The target is a DUF4333 domain-containing protein from Solirubrobacterales.

Target sequence: MTTRFAVSLLAVAALGLGGCSAEVSTGKTVNTDKAEESIGASLSEQLGGTVTVTCPDDVEAKKGDTFTCDAKGSDGRTGTVNVTQKDDDGNISWKLG

Starting binder sequence: DNYNKITFKAIAELEDENGEIITYRFLLIKGPEVNGKVTWTFNARSDKDDEQIYKIVEFDASVSDEEAIKEIIKEFAKEFKFKSYTIKSIERV

In silico complex, binder last:
């Protein structure tokens, strides 16, 4: 990111209008790798055995949005994890479908 | 390759606005220290619901594991408007 002509301007932060893109355009993503790990650990504890959870990559963090993850048990059984995003910061609620 | 992740279980009794005590079970994972900070993730489930809450929280690396877990449960109770809470157990898995 740069404010060329008004370098010294910086300010740039800039962002007279530049700011307009900051929060809206940066699109925070859900850390699905951490979610996979935590949900998998929770399901493993509840169900026994080892449950591996795989969630989509590049999920935008947006309150109210939903997505699904796949759960696979060490016994070969599979299931779907239904996720609802509770805020724009990657906090979610989920349940095994 | 394993020293960067530590798992804990905690049980707390949370009193809702009607005075009902609901037992919550927390599974918490402490991540590695990065730039003096440690990120924790946790799942909270109640005995009354099959839906779980997953959250990420960050602490200064100087915060002990027990203090972090207690703070997580305290803030969870506050966020979801519980009147009070009692931590029943914390154990490393």
């Amino acid at each position: 990111m740069t404010t060329r002509f008004a370098v010294s301007l910086l300010a740039v932060a800039a962002l007279g209008l530049g700011g307009c893109s900051a929060e809206v355009s940066t699109g925070k993503t859900v850390n699905t790798d951490k979610a996979e790990e935590s949900i998998g650990a929770s399901l493993s504890e509840q169900l026994g055995g080892t449950v591996t959870v795989t969630c989509p990559d590049d999920v935008e963090a947006k309150k109210g949005d939903t997505f699904t993850c796949d759960a696979k048990g060490s016994d070969g059984r599979t299931g779907t994890v239904n996720v609802t995003q509770k805020d724009d910061d990657g906090n979610i609620s989920w349940k095994l479908g | 390759d394993n020293y960067n992740k530590i798992t804990f279980k905690a049980i707390a009794e949370l009193e809702d606005e009607n005075g009902e005590i609901i037992t919550y079970r927390f599974l918490l994972i402490k991540g590695p220290e990065v730039n003096g900070k440690v990120t924790w993730t946790f799942n909270a489930r109640s005995d009354k619901d099959d839906e779980q809450i997953y959250k990420i929280v960050e602490f200064d690396a100087s915060v002990s594991d027990e203090e972090a877990i207690k703070e997580i449960i305290k803030e969870f109770a506050k966020e979801f408007k519980f009147k009070s809470y009692t931590i029943k157990s914390i154990e490393r898995v």

All structures described here, and every gain, loss or lack of change in binding, are computed rather than measured.

The first mutant, K9M in strand 1 of the binder, leaves predicted affinity essentially unchanged. K9 lies against the target's helical E45 and forms a salt bridge with it. Methionine keeps the contact without the charge, which suggests that the salt bridge is dispensable.

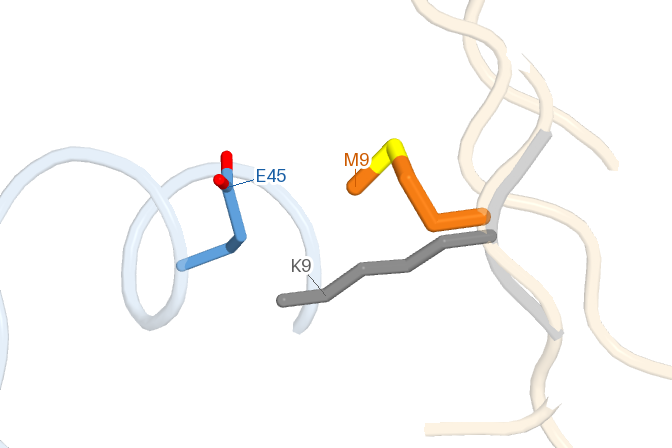
K9M beside target E45, with the old side chain in gray, the new one in orange and the target in blue. The close-ups each come from a single predicted structure, whose polar contacts are dashed; the text goes by what most predictions agree on, which may be fewer bonds.

With K9E, predicted affinity decreases. The salt bridge gives way to a negative charge close to target E45, and repulsion is the likely cause. Binder R25 pairs with E45 in this mutant, but evidently does not compensate.

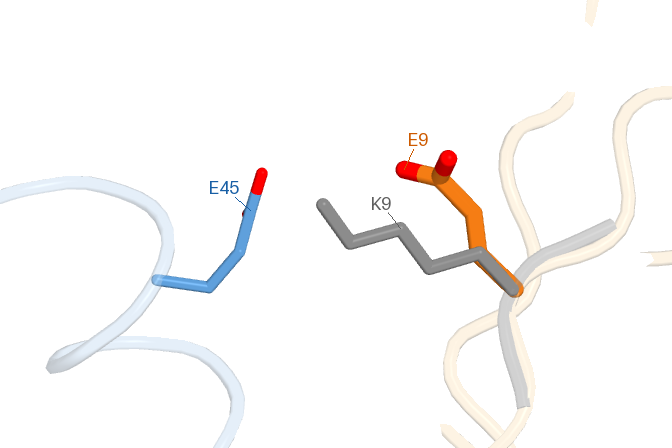
K9E and target E45, with the old binder laid onto the new pose.

K9I is computed to be neutral. Isoleucine rests against target E45, binder R25 supplies a salt bridge to that residue, and binder L27 trades contact with target S42 for E45. Position 9 thus seems to accept a positive or hydrophobic side chain, but not an acidic one.

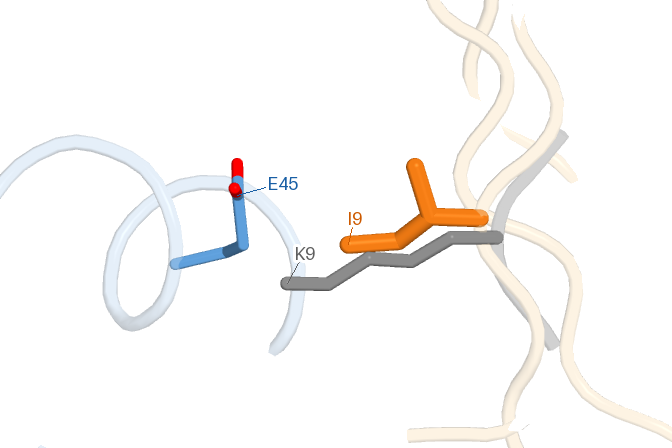
K9I next to target E45.

K55L, in strand 4, is predicted to diminish binding sharply. Leucine touches the target's loop residue N91, as lysine does, but the binder settles into a different position. The local contacts do not explain a loss this large.

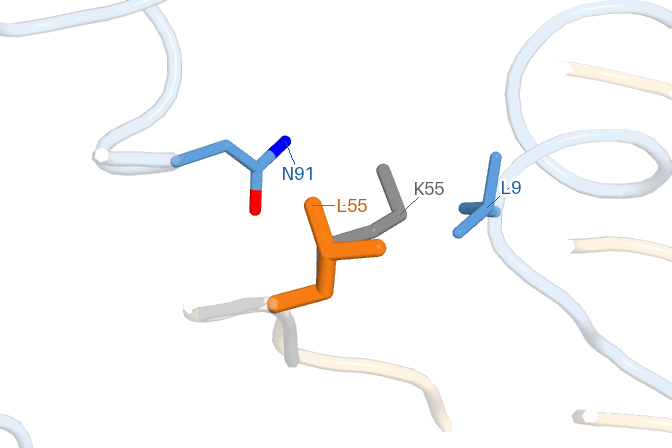
K55L with target L9 and N91, the old binder laid onto the new pose.

N43Q, in strand 3, is predicted to destabilize the complex severely. N43 hydrogen bonds to target W94 and to both the side chain and backbone of S38, while nestling against S42 and W94. The mutant cannot be placed reliably on the target, so its contacts are unknown. Glutamine's extra methylene may carry the amide beyond the position these bonds require.

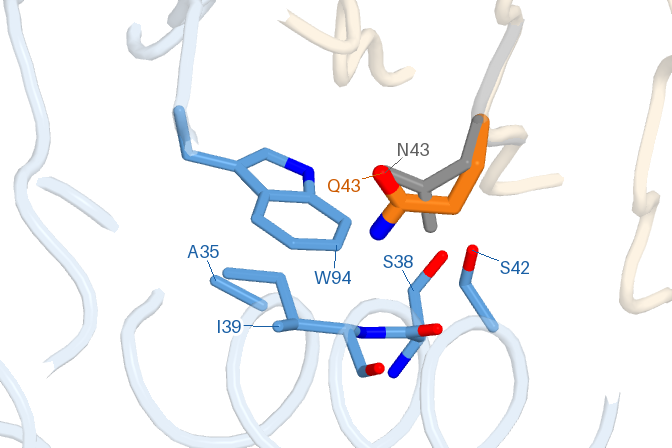
N43Q laid onto the earlier design's pose, with target A35, S38, I39, S42 and W94.

The loop mutation E51M makes little difference to predicted affinity. E51 touches and hydrogen bonds to the target's strand residue S93. Methionine gives up the bond but stretches along S93, W94 and K95, and binder D50 comes into contact with K95. The broader contact may offset the lost bond.

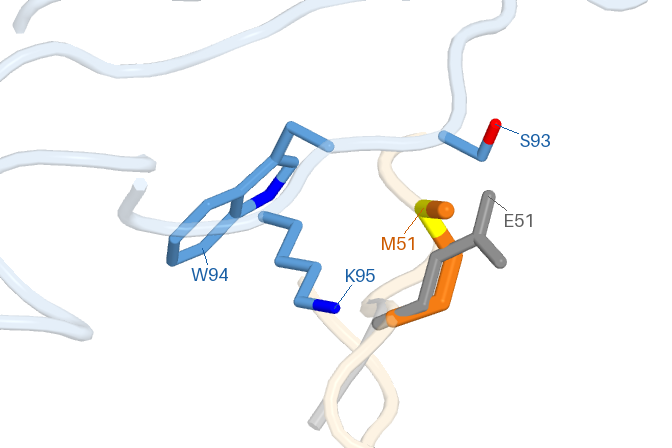
E51M alongside target S93, W94 and K95.

T41D, in strand 3, is expected neither to help nor to hurt. T41 sits against the target's helical K34, whereas aspartate only grazes K34 and S38. No salt bridge forms, so placing an acid near this lysine brings no apparent reward.

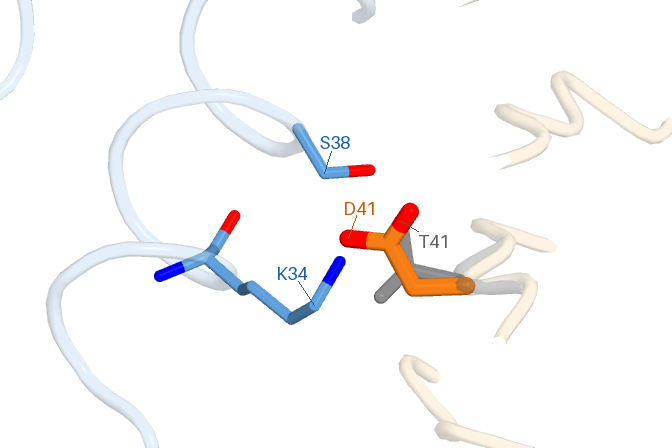
T41D near target K34 and S38.

Predicted affinity also holds steady with E51S. Serine loses the hydrogen bond to target S93 and makes only faint contact with S93, W94 and K95. The binder repositions, and its D50 forms a salt bridge with K95. Both substitutions at position 51 are tolerated, possibly because the neighboring D50 takes up contact in each.

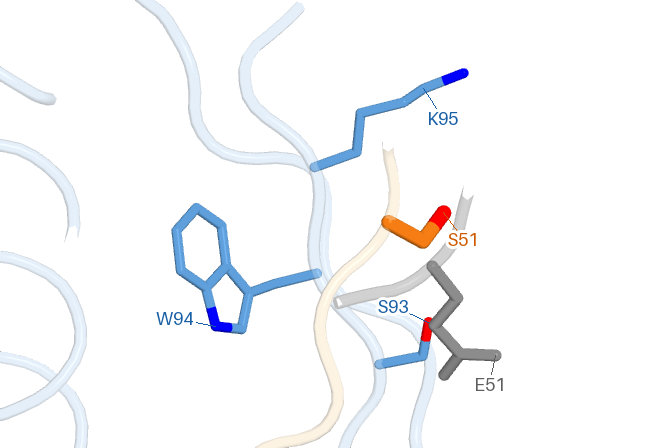
E51S with target S93, W94 and K95.

K55A is computed to be unfavorable, though less so than K55L. Alanine just brushes target L9 and N91, and the binder again moves. Leucine keeps the N91 contact and fares worse, so lost contact alone cannot account for both results. Lysine's charge or length may help set the binder's orientation.

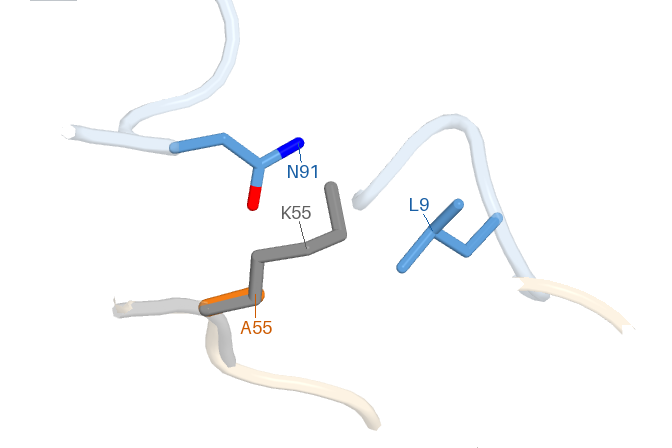
K55A with target L9 and N91, the old binder laid onto the new pose.

N43A causes a large decrease in predicted affinity. Alanine cannot make the side-chain hydrogen bonds to target S38 and W94, and it scarcely reaches S38 and S42. Binder I29 also loses its contact with S38, and a new salt bridge from binder D50 to target K95 does not make up the loss. Together with N43Q, this suggests that the site needs both an amide and asparagine's particular reach.

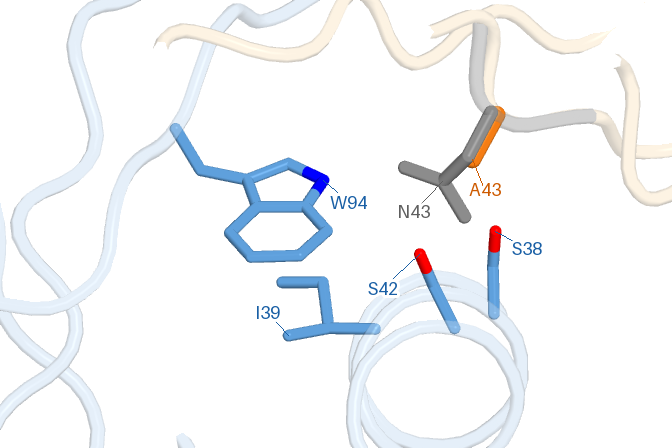
N43A facing target S38, I39, S42 and W94.

Q52N, in strand 4, is predicted to boost binding. Q52 hydrogen bonds to target S42, lies against W94 and pairs with it backbone to backbone. Asparagine keeps both interactions with W94, exchanges the S42 bond for one to Q46, and adds a hydrogen bond to the W94 backbone. As the binder shifts, its T41 bonds to target S38 and its D50 forms a salt bridge with K95, while its I56 loses a backbone bond to N91. The shorter amide appears better suited to bridging the target's helix and strand. This mutant becomes the parent sequence.

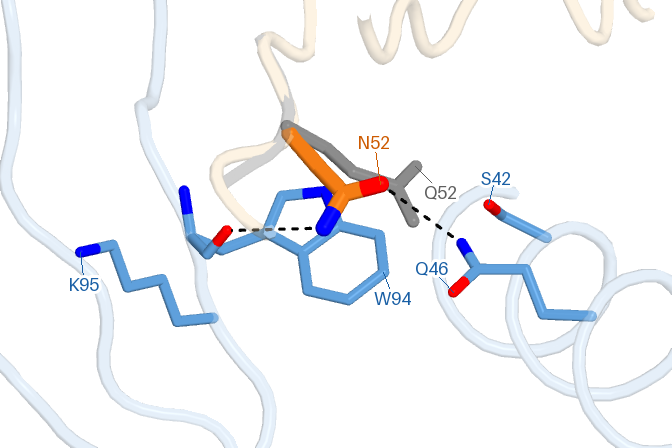
Q52N among target S42, Q46, W94 and K95.

Predicted affinity increases with R45W, in strand 3. In the parent sequence, binder R45 touches target Q46 but no longer forms the salt bridge with target E45 seen in the starting design. Tryptophan covers both E45 and Q46, and its broad ring probably makes better use of their aliphatic portions. The binder moves, and its Y54 loses a hydrogen bond to the backbone of target A35. R45W joins Q52N in the parent sequence.

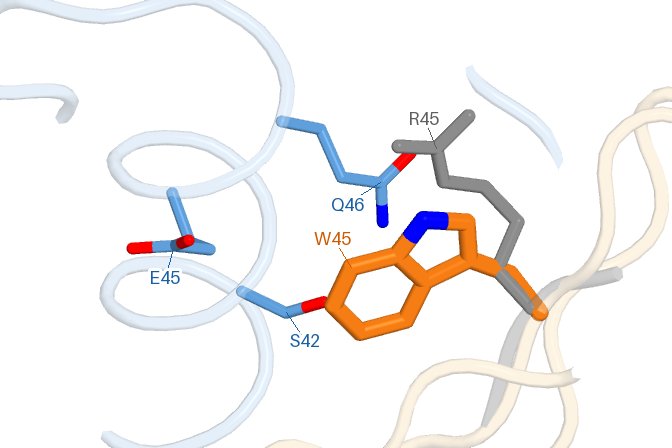
R45W with target S42, E45 and Q46, the old binder laid onto the new pose.

E71K, in helix 1 of the binder, has no appreciable effect on predicted binding. Neither glutamate nor lysine makes lasting contact with the target, which is consistent with a charge reversal passing unnoticed here.

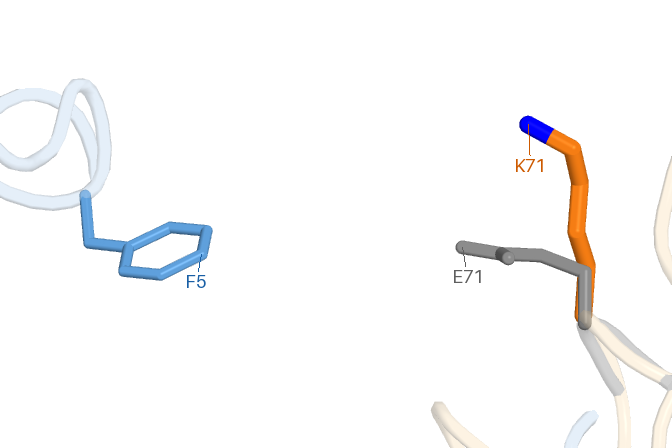
E71K and target F5.

For F42Q, in strand 3, the computed stability of the complex is about the same. Both side chains only skim target S38. The binder adjusts its position and its Y54 regains the hydrogen bond to the backbone of target A35, without a net benefit. Position 42 appears to contribute little directly to the interface.

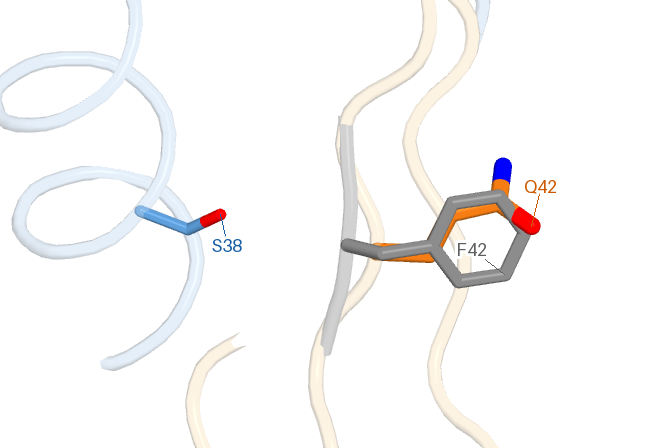
F42Q near target S38.

G31Y, in strand 2, is expected to help. Glycine has no persistent contact with the target, whereas tyrosine lies against target K34 and hydrogen bonds to E37. Binder T39 also comes to rest against K34. Tyrosine plausibly suits this stretch of helix by offering a ring to lysine's hydrocarbon chain and a hydroxyl to the glutamate. The parent sequence now carries G31Y, R45W and Q52N.

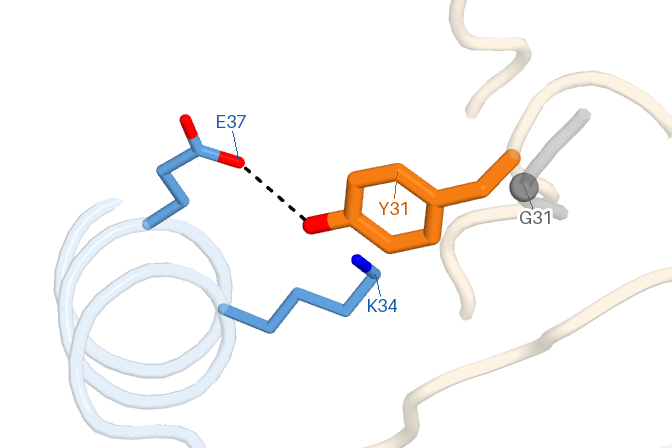
G31Y with target K34 and E37.

I56S, in strand 4, leaves predicted affinity about where it was. In the parent sequence, I56 makes only glancing contact with target N31, K34, D89, G90 and N91. Serine is similarly marginal, near target V24 and N91, so hydrophobic bulk seems unnecessary here. The mutation is not retained.

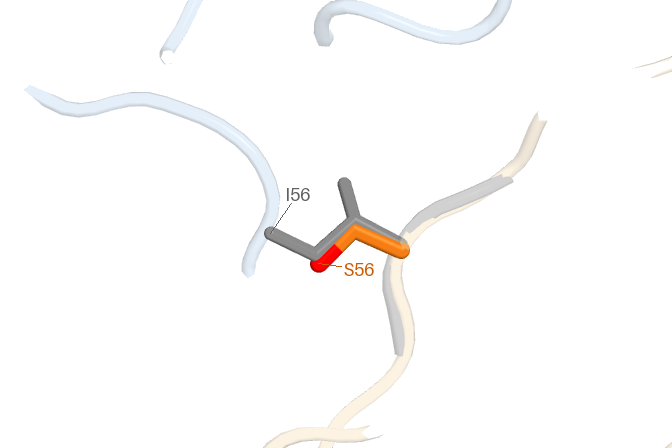
I56S with the old binder laid onto the new pose and no target residue close enough to be drawn.

The best design combines G31Y, R45W and Q52N. Its interface is modelled with confidence, and its predicted affinity is far higher than that of the starting binder.

Final binder sequence: DNYNKITFKAIAELEDENGEIITYRFLLIKYPEVNGKVTWTFNAWSDKDDENIYKIVEFDASVSDEEAIKEIIKEFAKEFKFKSYTIKSIERV

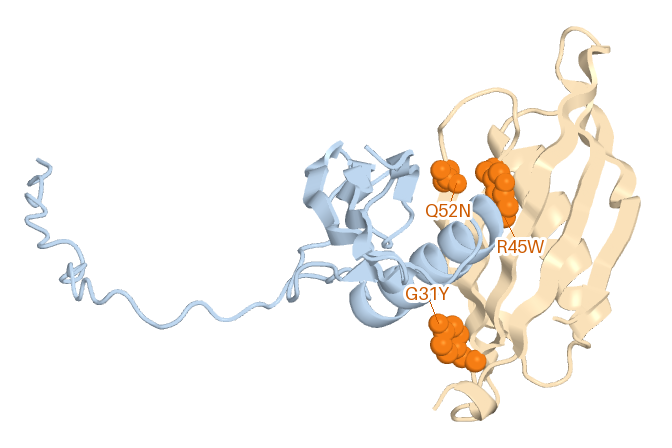
The final complex, with the target in pale blue, the binder in pale orange and the side chains that differ from the start as orange spheres.

The predictions favor a binder whose sheet covers the target's helical face from K34 to Q46 and pairs with its strand at I92 and W94. At the center they favor short amides: asparagine at binder position 43 to bond with target S38 and W94, and asparagine at 52 to link Q46 with W94. Along the helix they favor aromatic side chains, with tyrosine at binder position 31 against target K34 and E37, and tryptophan at 45 over E45 and Q46. Binder Y54 adds backbone pairing with target I92 and contact with A35 and S38, although its importance is untested. Lysine is preferred at binder position 55, beside target N91.

Binder position 9 accepts lysine, methionine or isoleucine, and positions 41, 42, 51, 56 and 71 tolerate the substitutions tried with no predicted gain. The changes to avoid, by these predictions, are an acid at position 9 facing target E45, a longer or shorter replacement for binder N43, and leucine or alanine in place of binder K55.